Substitutions in a minibinder for a Limosilactobacillus helix-turn-helix protein

The target is a helix-turn-helix domain-containing protein from Limosilactobacillus.

Target sequence: MKSLLGSNIQKRRRAVGISQAELAEKADISINFLSKLERNKSTRVSSDTLYLIAQALNTSMESLVNNMPAPEKQPTGPKQSELNELLNTYPLNEREMLSSHIIAILEKRH

Starting binder: MSELQRQNREKYRLYNEMLEAAGKLGITMNGVEDIFDAANEAIYEKLGFDAPEEDANKLVIEALKVMVKELRKLDKARRAQ

Here is the predicted structure of the unmutated complex.
């Protein structure tokens, strides 16, 4: 974990095209702390700080930690995968609304 | 305003001055960051990576001042040729 986090932050920041100074300001940290963090020389970063960094970089904390596509979780069958892909075609608020309806249907069986 | 807040504002100002001066020499934003990162690492290697930020800031601010001054001097010398 600690060996990749800083490198992932720098890579994403440079891809987004913002300076260290700009990211530091958005994440409410100093430039020299961000410099330390990006070079993997910081031993600690709070979850609040990591969250602000992720928001400023338009990504998730999980993506920064892993720098990988969404990690594979428990196996999903082809129908569950198809549902996820279909839901992902909608904006977030619509996905949540649709998911709420599915939950209501499932809960009704009891 | 706290001393740390004053130091951070001065660092931000000097960092942007460094970007501007380096840009005149064709040095990219990534190049400026690499220079700053190297200086920052050297300072923390001297002080310890757990050093209080206020102590590190004194050295970082002086390093930034030197970098801006040297970049501006190089630009002036380039234009004089």
């Amino acid at each position: 974990m600690k060996s990749l986090l800083g490198s992932n932050i720098q890579k994403r920041r440079r891809a987004v095209g913002i300076s260290q100074a700009e990211l530091a300001e958005k994440a409410d940290i100093s430039i020299n702390f961000l410099s330390k963090l990006e070079r993997n020389k910081s031993t600690r970063v709070s979850s609040d700080t990591l969250y602000l960094i992720a928001q400023a970089l338009n990504t998730s904390m999980e993506s920064l930690v892993n720098n990988m596509p969404a990690p594979e979780k428990q196996p999903t069958g082809p129908k569950q995968s198809e549902l996820n892909e279909l839901l992902n075609t909608y904006p977030l608020n619509e996905r949540e609304m649709l998911s709420s309806h599915i939950i209501a249907i499932l809960e009704k069986r009891h | 305003m706290s001393e740390l807040q004053r130091q951070n504002r001065e660092k931000y100002r000097l960092y942007n001055e460094m970007l501007e001066a380096a840009g005149k020499l064709g040095i990219t934003m990534n190049g400026v960051e690499d220079i700053f990162d190297a200086a920052n690492e050297a300072i923390y290697e001297k002080l310890g990576f757990d050093a209080p930020e206020e102590d590190a800031n004194k050295l970082v601010i002086e390093a930034l001042k030197v970098m801006v001054k040297e970049l501006r001097k190089l630009d002036k010398a380039r234009r004089a040729q």

Binding has not been measured, and every structure and effect described here is a computed prediction.

What does F49→R, in a loop of the starting binder, do?

Result: This candidate is predicted to bind far better and becomes the current lead. Arginine keeps the backbone hydrogen bond to target K36 but gives up phenylalanine's packing against target K36 and K41. Elsewhere, binder N8 meets target S30, and binder Y12 shifts from target A21 toward A24 and E25. That rearrangement may contribute, since the local contacts do not explain the gain.

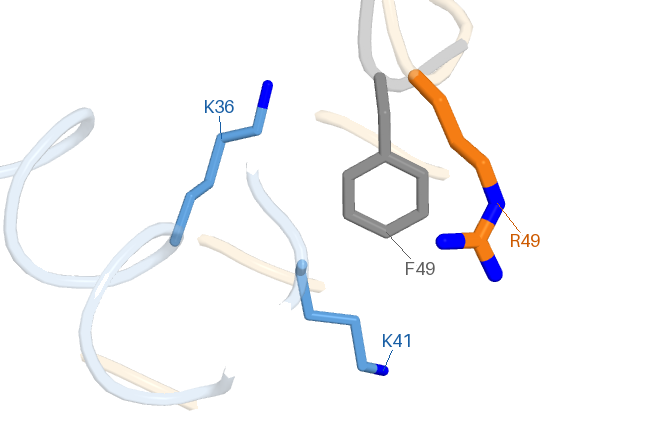
F49→R near target K36 and K41, with the old side chain gray, the new one orange and target residues blue. The close-ups each come from a single predicted structure, whose polar contacts are dashed; the text goes by what most predictions agree on, which may be fewer bonds.

How does the current lead respond to L19→Y in helix 1?

Result: It is predicted to bind far worse, so leucine stays. L19 only grazes target S19, and tyrosine finds no lasting contact. Binder N8 and Y12 lose their packing against target S30 and E25, respectively, suggesting that the larger ring disturbs the seating of helix 1.

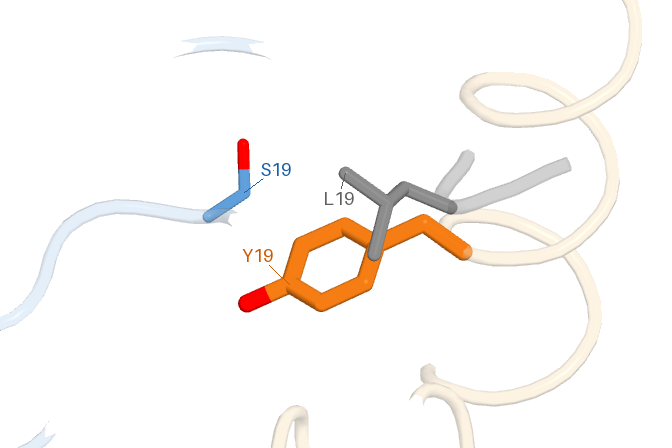
L19→Y near target S19.

What follows from reversing a charge in helix 1 with K11→E?

Result: The candidate is predicted to bind better and becomes the current lead, carrying E11 and R49. Lysine hydrogen-bonds to target N32, whereas glutamate bonds to the backbone of target I31 and N32 and rests against I31. A carboxylate is a good acceptor for backbone NH groups, which plausibly accounts for the gain. Binder Y12 also picks up packing against target I29.

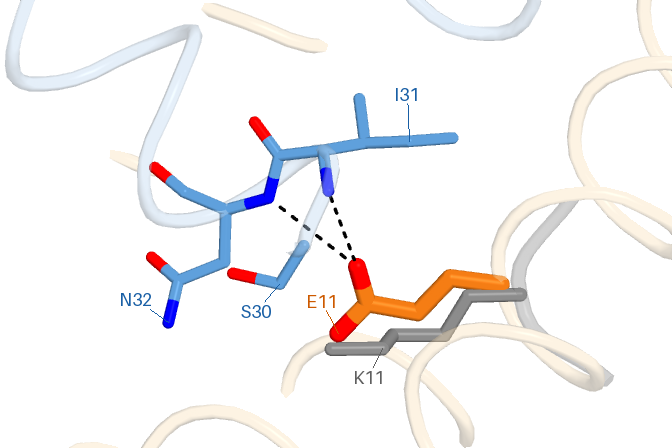
K11→E beside target S30, I31 and N32.

What happens when N40→A shortens a side chain in helix 2?

Result: Predicted binding is about the same, and the current lead is kept. Asparagine hydrogen-bonds to target N32, S35 and R39, which alanine hardly reaches. Those bonds may bring little net benefit, since polar groups must give up water to form them.

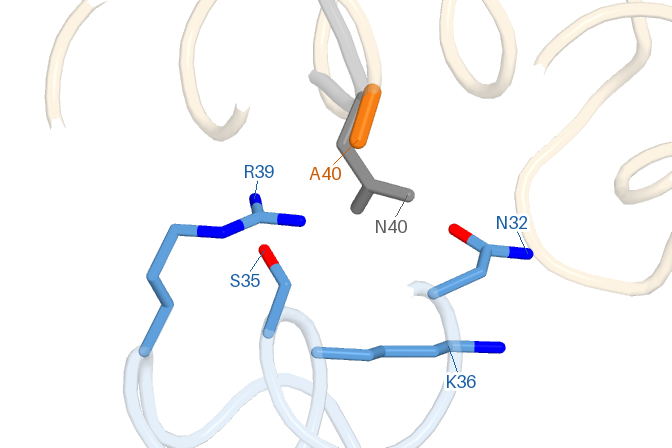
N40→A with target N32, S35, K36 and R39.

How does R49→Y, which returns an aromatic ring to the loop, fare?

Result: This candidate is predicted to bind about as well as the current lead, which retains arginine. R49 now only brushes target K36, while tyrosine makes a backbone hydrogen bond to it and lies against target K36 and K41. These match the original phenylalanine's contacts, so simply removing a ring is unlikely to explain the earlier gain.

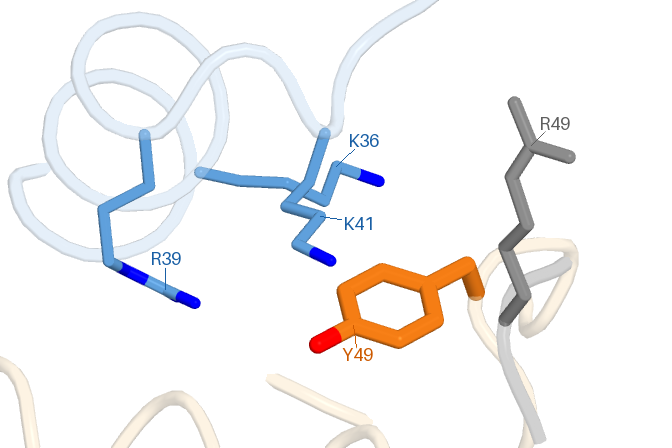
R49→Y near target K36, R39 and K41, with the old binder laid onto the new pose.

What is the effect of exchanging hydrophobic residues in helix 2 with F36→L?

Result: The binder is predicted to bind far worse, and F36 stays. Its ring sits against target I31 and S35, whereas leucine holds no stable contact. Hydrogen bonds from binder E11 to the target N32 backbone and from binder Y15 to target Q20 also disappear. Leucine probably lacks the reach and broad face needed here.

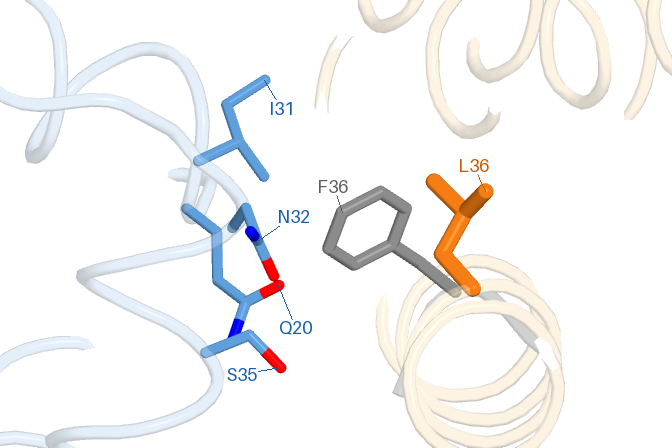
F36→L among target Q20, I31, N32 and S35.

What does E11→D, a shorter acid in helix 1, do?

Result: With aspartate the design is predicted to bind worse, so glutamate is retained. D11 still touches target I31 but loses the hydrogen bonds to the backbone of target I31 and N32. As the charge is unchanged, the likely difference is glutamate's extra methylene, which brings the carboxylate within reach.

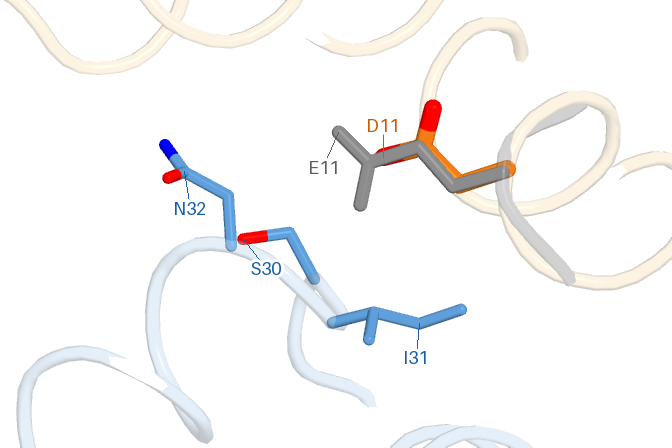
E11→D beside target S30, I31 and N32.

How does A56→Y in helix 3 compare with the current lead?

Result: It is predicted to bind worse and is dropped. Alanine lightly touches target N32, while tyrosine leans on target K36. Binder N40 changes partners, losing its hold on target R39 and moving to the N32 backbone. The added bulk may unsettle its neighbors, although the contacts give no clear cause.

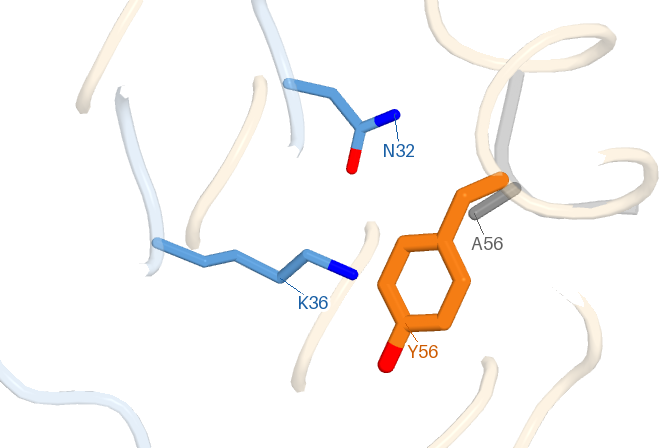
A56→Y near target N32 and K36.

What comes of adding a hydroxyl in helix 2 with F36→Y?

Result: Predicted binding is essentially unchanged, and phenylalanine remains. Tyrosine preserves the packing against target I31 and S35 and adds a hydrogen bond to the target N32 backbone, while binder N40 loses contact with S35. Taken with the leucine candidate, this suggests that the aromatic ring matters and the hydroxyl is optional.

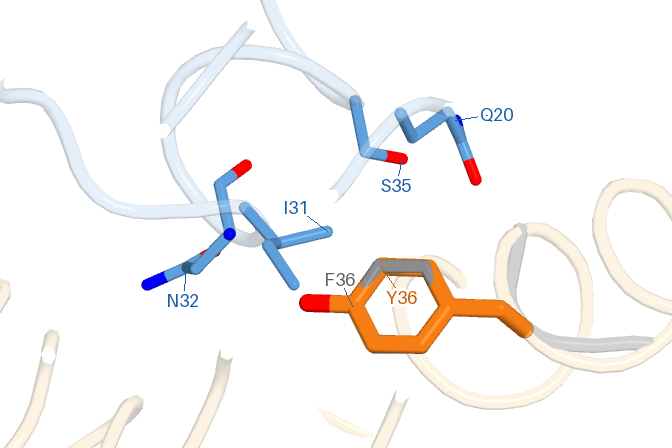
F36→Y among target Q20, I31, N32 and S35.

What happens when Y15→E replaces a ring with an acid in helix 1?

Result: This candidate is predicted to bind far worse, so Y15 stays. Tyrosine hydrogen-bonds to target Q20 and covers Q20, A21 and I31. Glutamate still touches A21 and I31 but loses Q20 entirely. It also puts a charge against nonpolar side chains, which is probably costly.

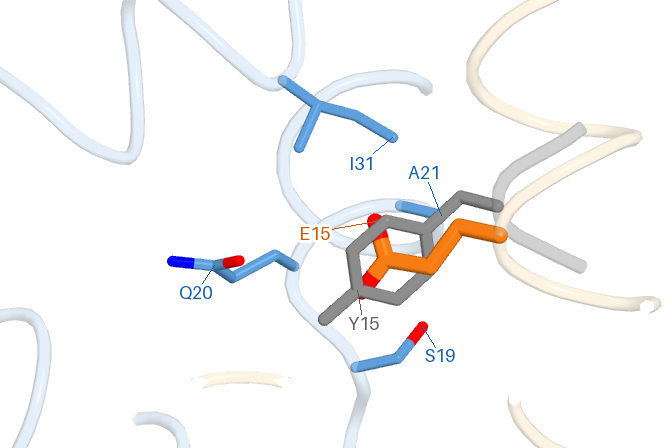
Y15→E with target S19, Q20, A21 and I31.

How does Y12→V, a turn earlier in helix 1, affect the design?

Result: The valine version is predicted to bind worse and is set aside. Y12 spreads across target A24, E25, I29 and I31 and hydrogen-bonds to the backbone of A24 and I29. Valine keeps only the packing against E25 and I31. Its smaller surface and lack of a hydroxyl may both contribute.

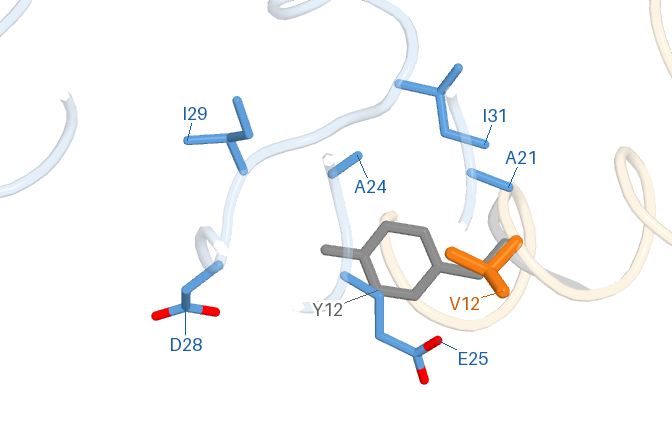
Y12→V near target A24, E25, I29 and I31.

What does L19→Y do in helix 1 now that the binder carries E11?

Result: The candidate is predicted to bind worse, and leucine is again kept. As before, a glancing contact with target S19 gives way to no persistent contact, and binder E33 loses its hydrogen bond to target Q10. A setback in both backgrounds suggests that tyrosine fits poorly here, probably through indirect effects.

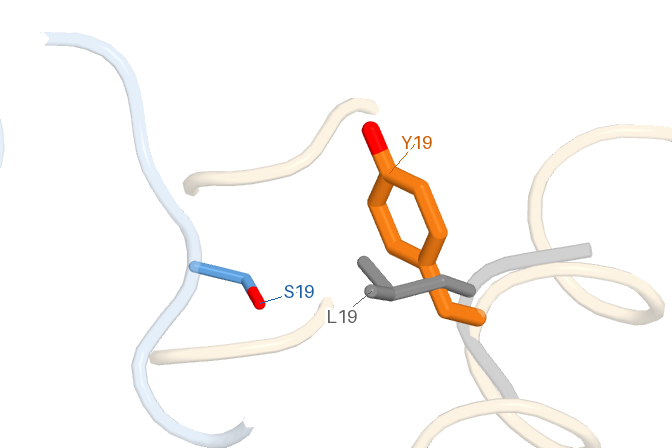
L19→Y beside target S19.

What is the effect of V60→Q, which puts a polar side chain in helix 3?

Result: The prediction shows little change in binding, so valine stays. V60 rests against target N32, which glutamine only skims. Binder F36 and N40 make new contacts with N32, perhaps offsetting the loss.

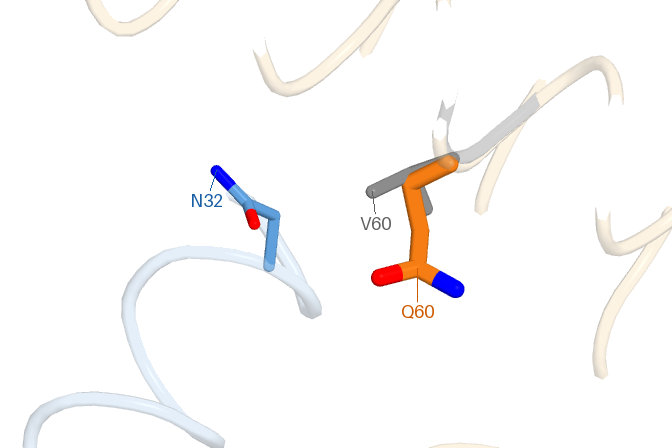
V60→Q near target N32.

How does E33→Y in helix 2 fare?

Result: It is predicted to bind far worse, and the current lead keeps E33. Glutamate forms salt bridges with target R13 and R14, hydrogen-bonds to target Q10 and touches Q20. Tyrosine merely lies against target R14 and S19. Pairing with the arginines appears to outweigh any repulsion between glutamate and nearby target E38.

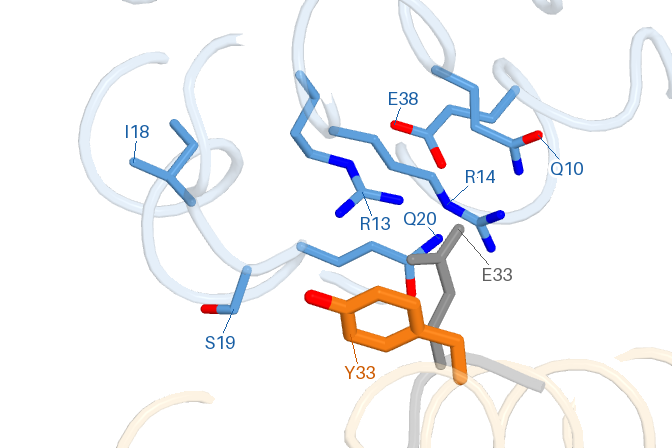
E33→Y among target Q10, R13, R14, S19, Q20 and E38.

What follows when N40→L places a nonpolar residue of similar size in helix 2?

Result: This candidate is predicted to bind about equally well and is not carried forward. Leucine trades the hydrogen bonds to target N32, S35 and R39 for packing against N32. As with alanine, the asparagine's bonds appear dispensable.

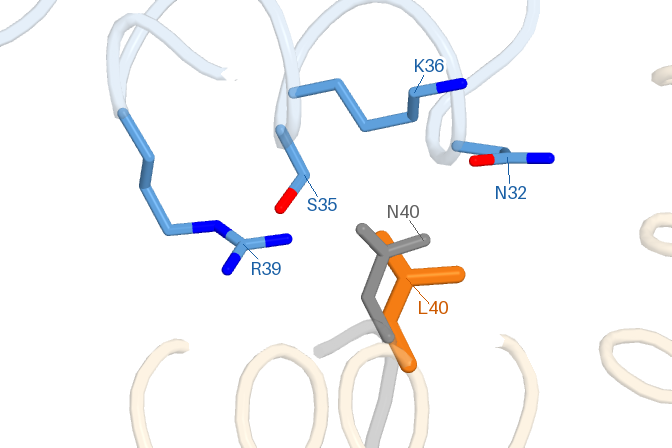
N40→L with target N32, S35, K36 and R39.

What does N8→I do near the start of helix 1?

Result: Predicted binding holds roughly level, and asparagine stays. Both side chains touch target S30, and isoleucine also reaches target I29. The added nonpolar contact may be too small or too exposed to matter.

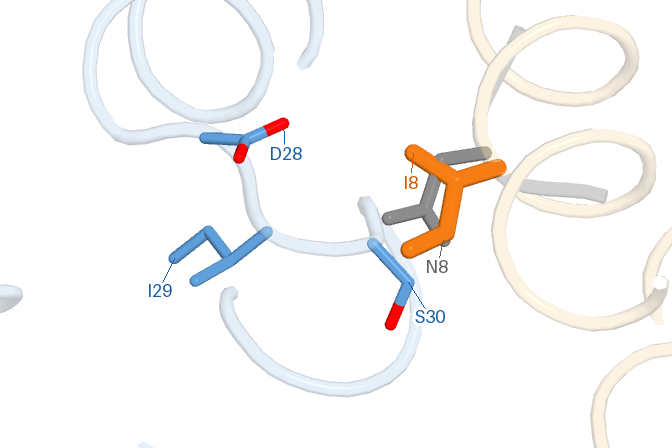
N8→I beside target D28, I29 and S30.

How does the loop respond to R49→I?

Result: The design is predicted to bind about the same, so R49 is retained. Isoleucine turns a faint contact with target K36 into packing and a backbone hydrogen bond. Since tyrosine is also tolerated, a positive charge seems unnecessary here.

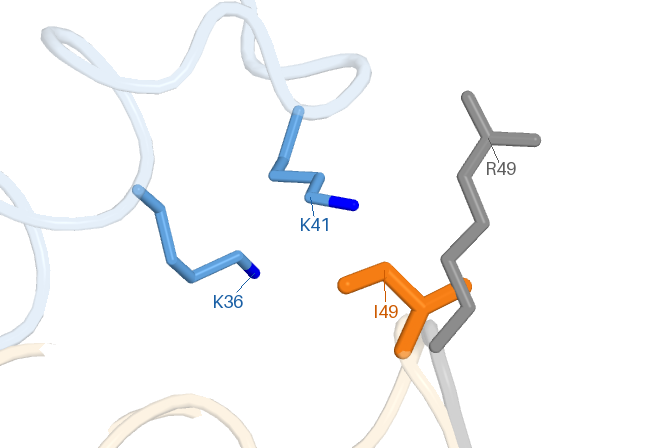
R49→I near target K36 and K41.

The best design overall carries F49→R and K11→E. It is predicted to bind far better than the starting binder, and its interface is modelled with confidence.

Final binder: MSELQRQNREEYRLYNEMLEAAGKLGITMNGVEDIFDAANEAIYEKLGRDAPEEDANKLVIEALKVMVKELRKLDKARRAQ

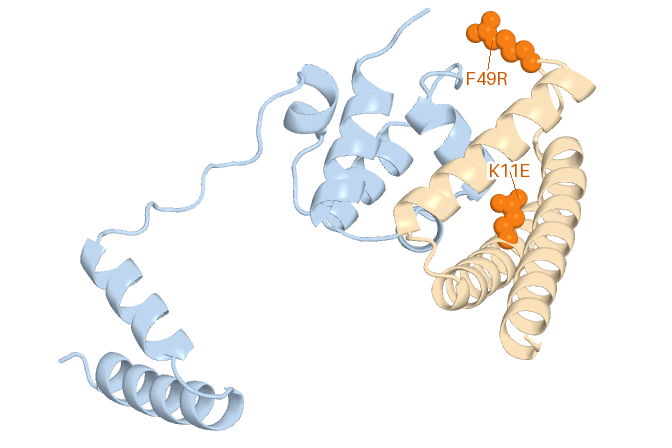
The final complex, with the target pale blue, the binder pale orange and the side chains of F49→R and K11→E as orange spheres.

Against this target, the predictions favor aromatic side chains gathered around target I31. Binder Y12 and Y15 combine that packing with hydrogen bonds, and binder position 36 accepts phenylalanine or tyrosine. They also favor glutamate at binder position 11, long enough to reach the backbone of target I31 and N32, and at position 33, where it pairs with target R13 and R14.

Binder positions 8, 40 and 60 tolerate the substitutions tried. At binder position 49, arginine is favored over the starting phenylalanine, though tyrosine and isoleucine do about as well as arginine. The predictions argue against replacing the rings at binder positions 12, 15 and 36 with smaller side chains, shortening the acid at 11, removing the acid at 33, or introducing a bulky tyrosine at 19 or 56.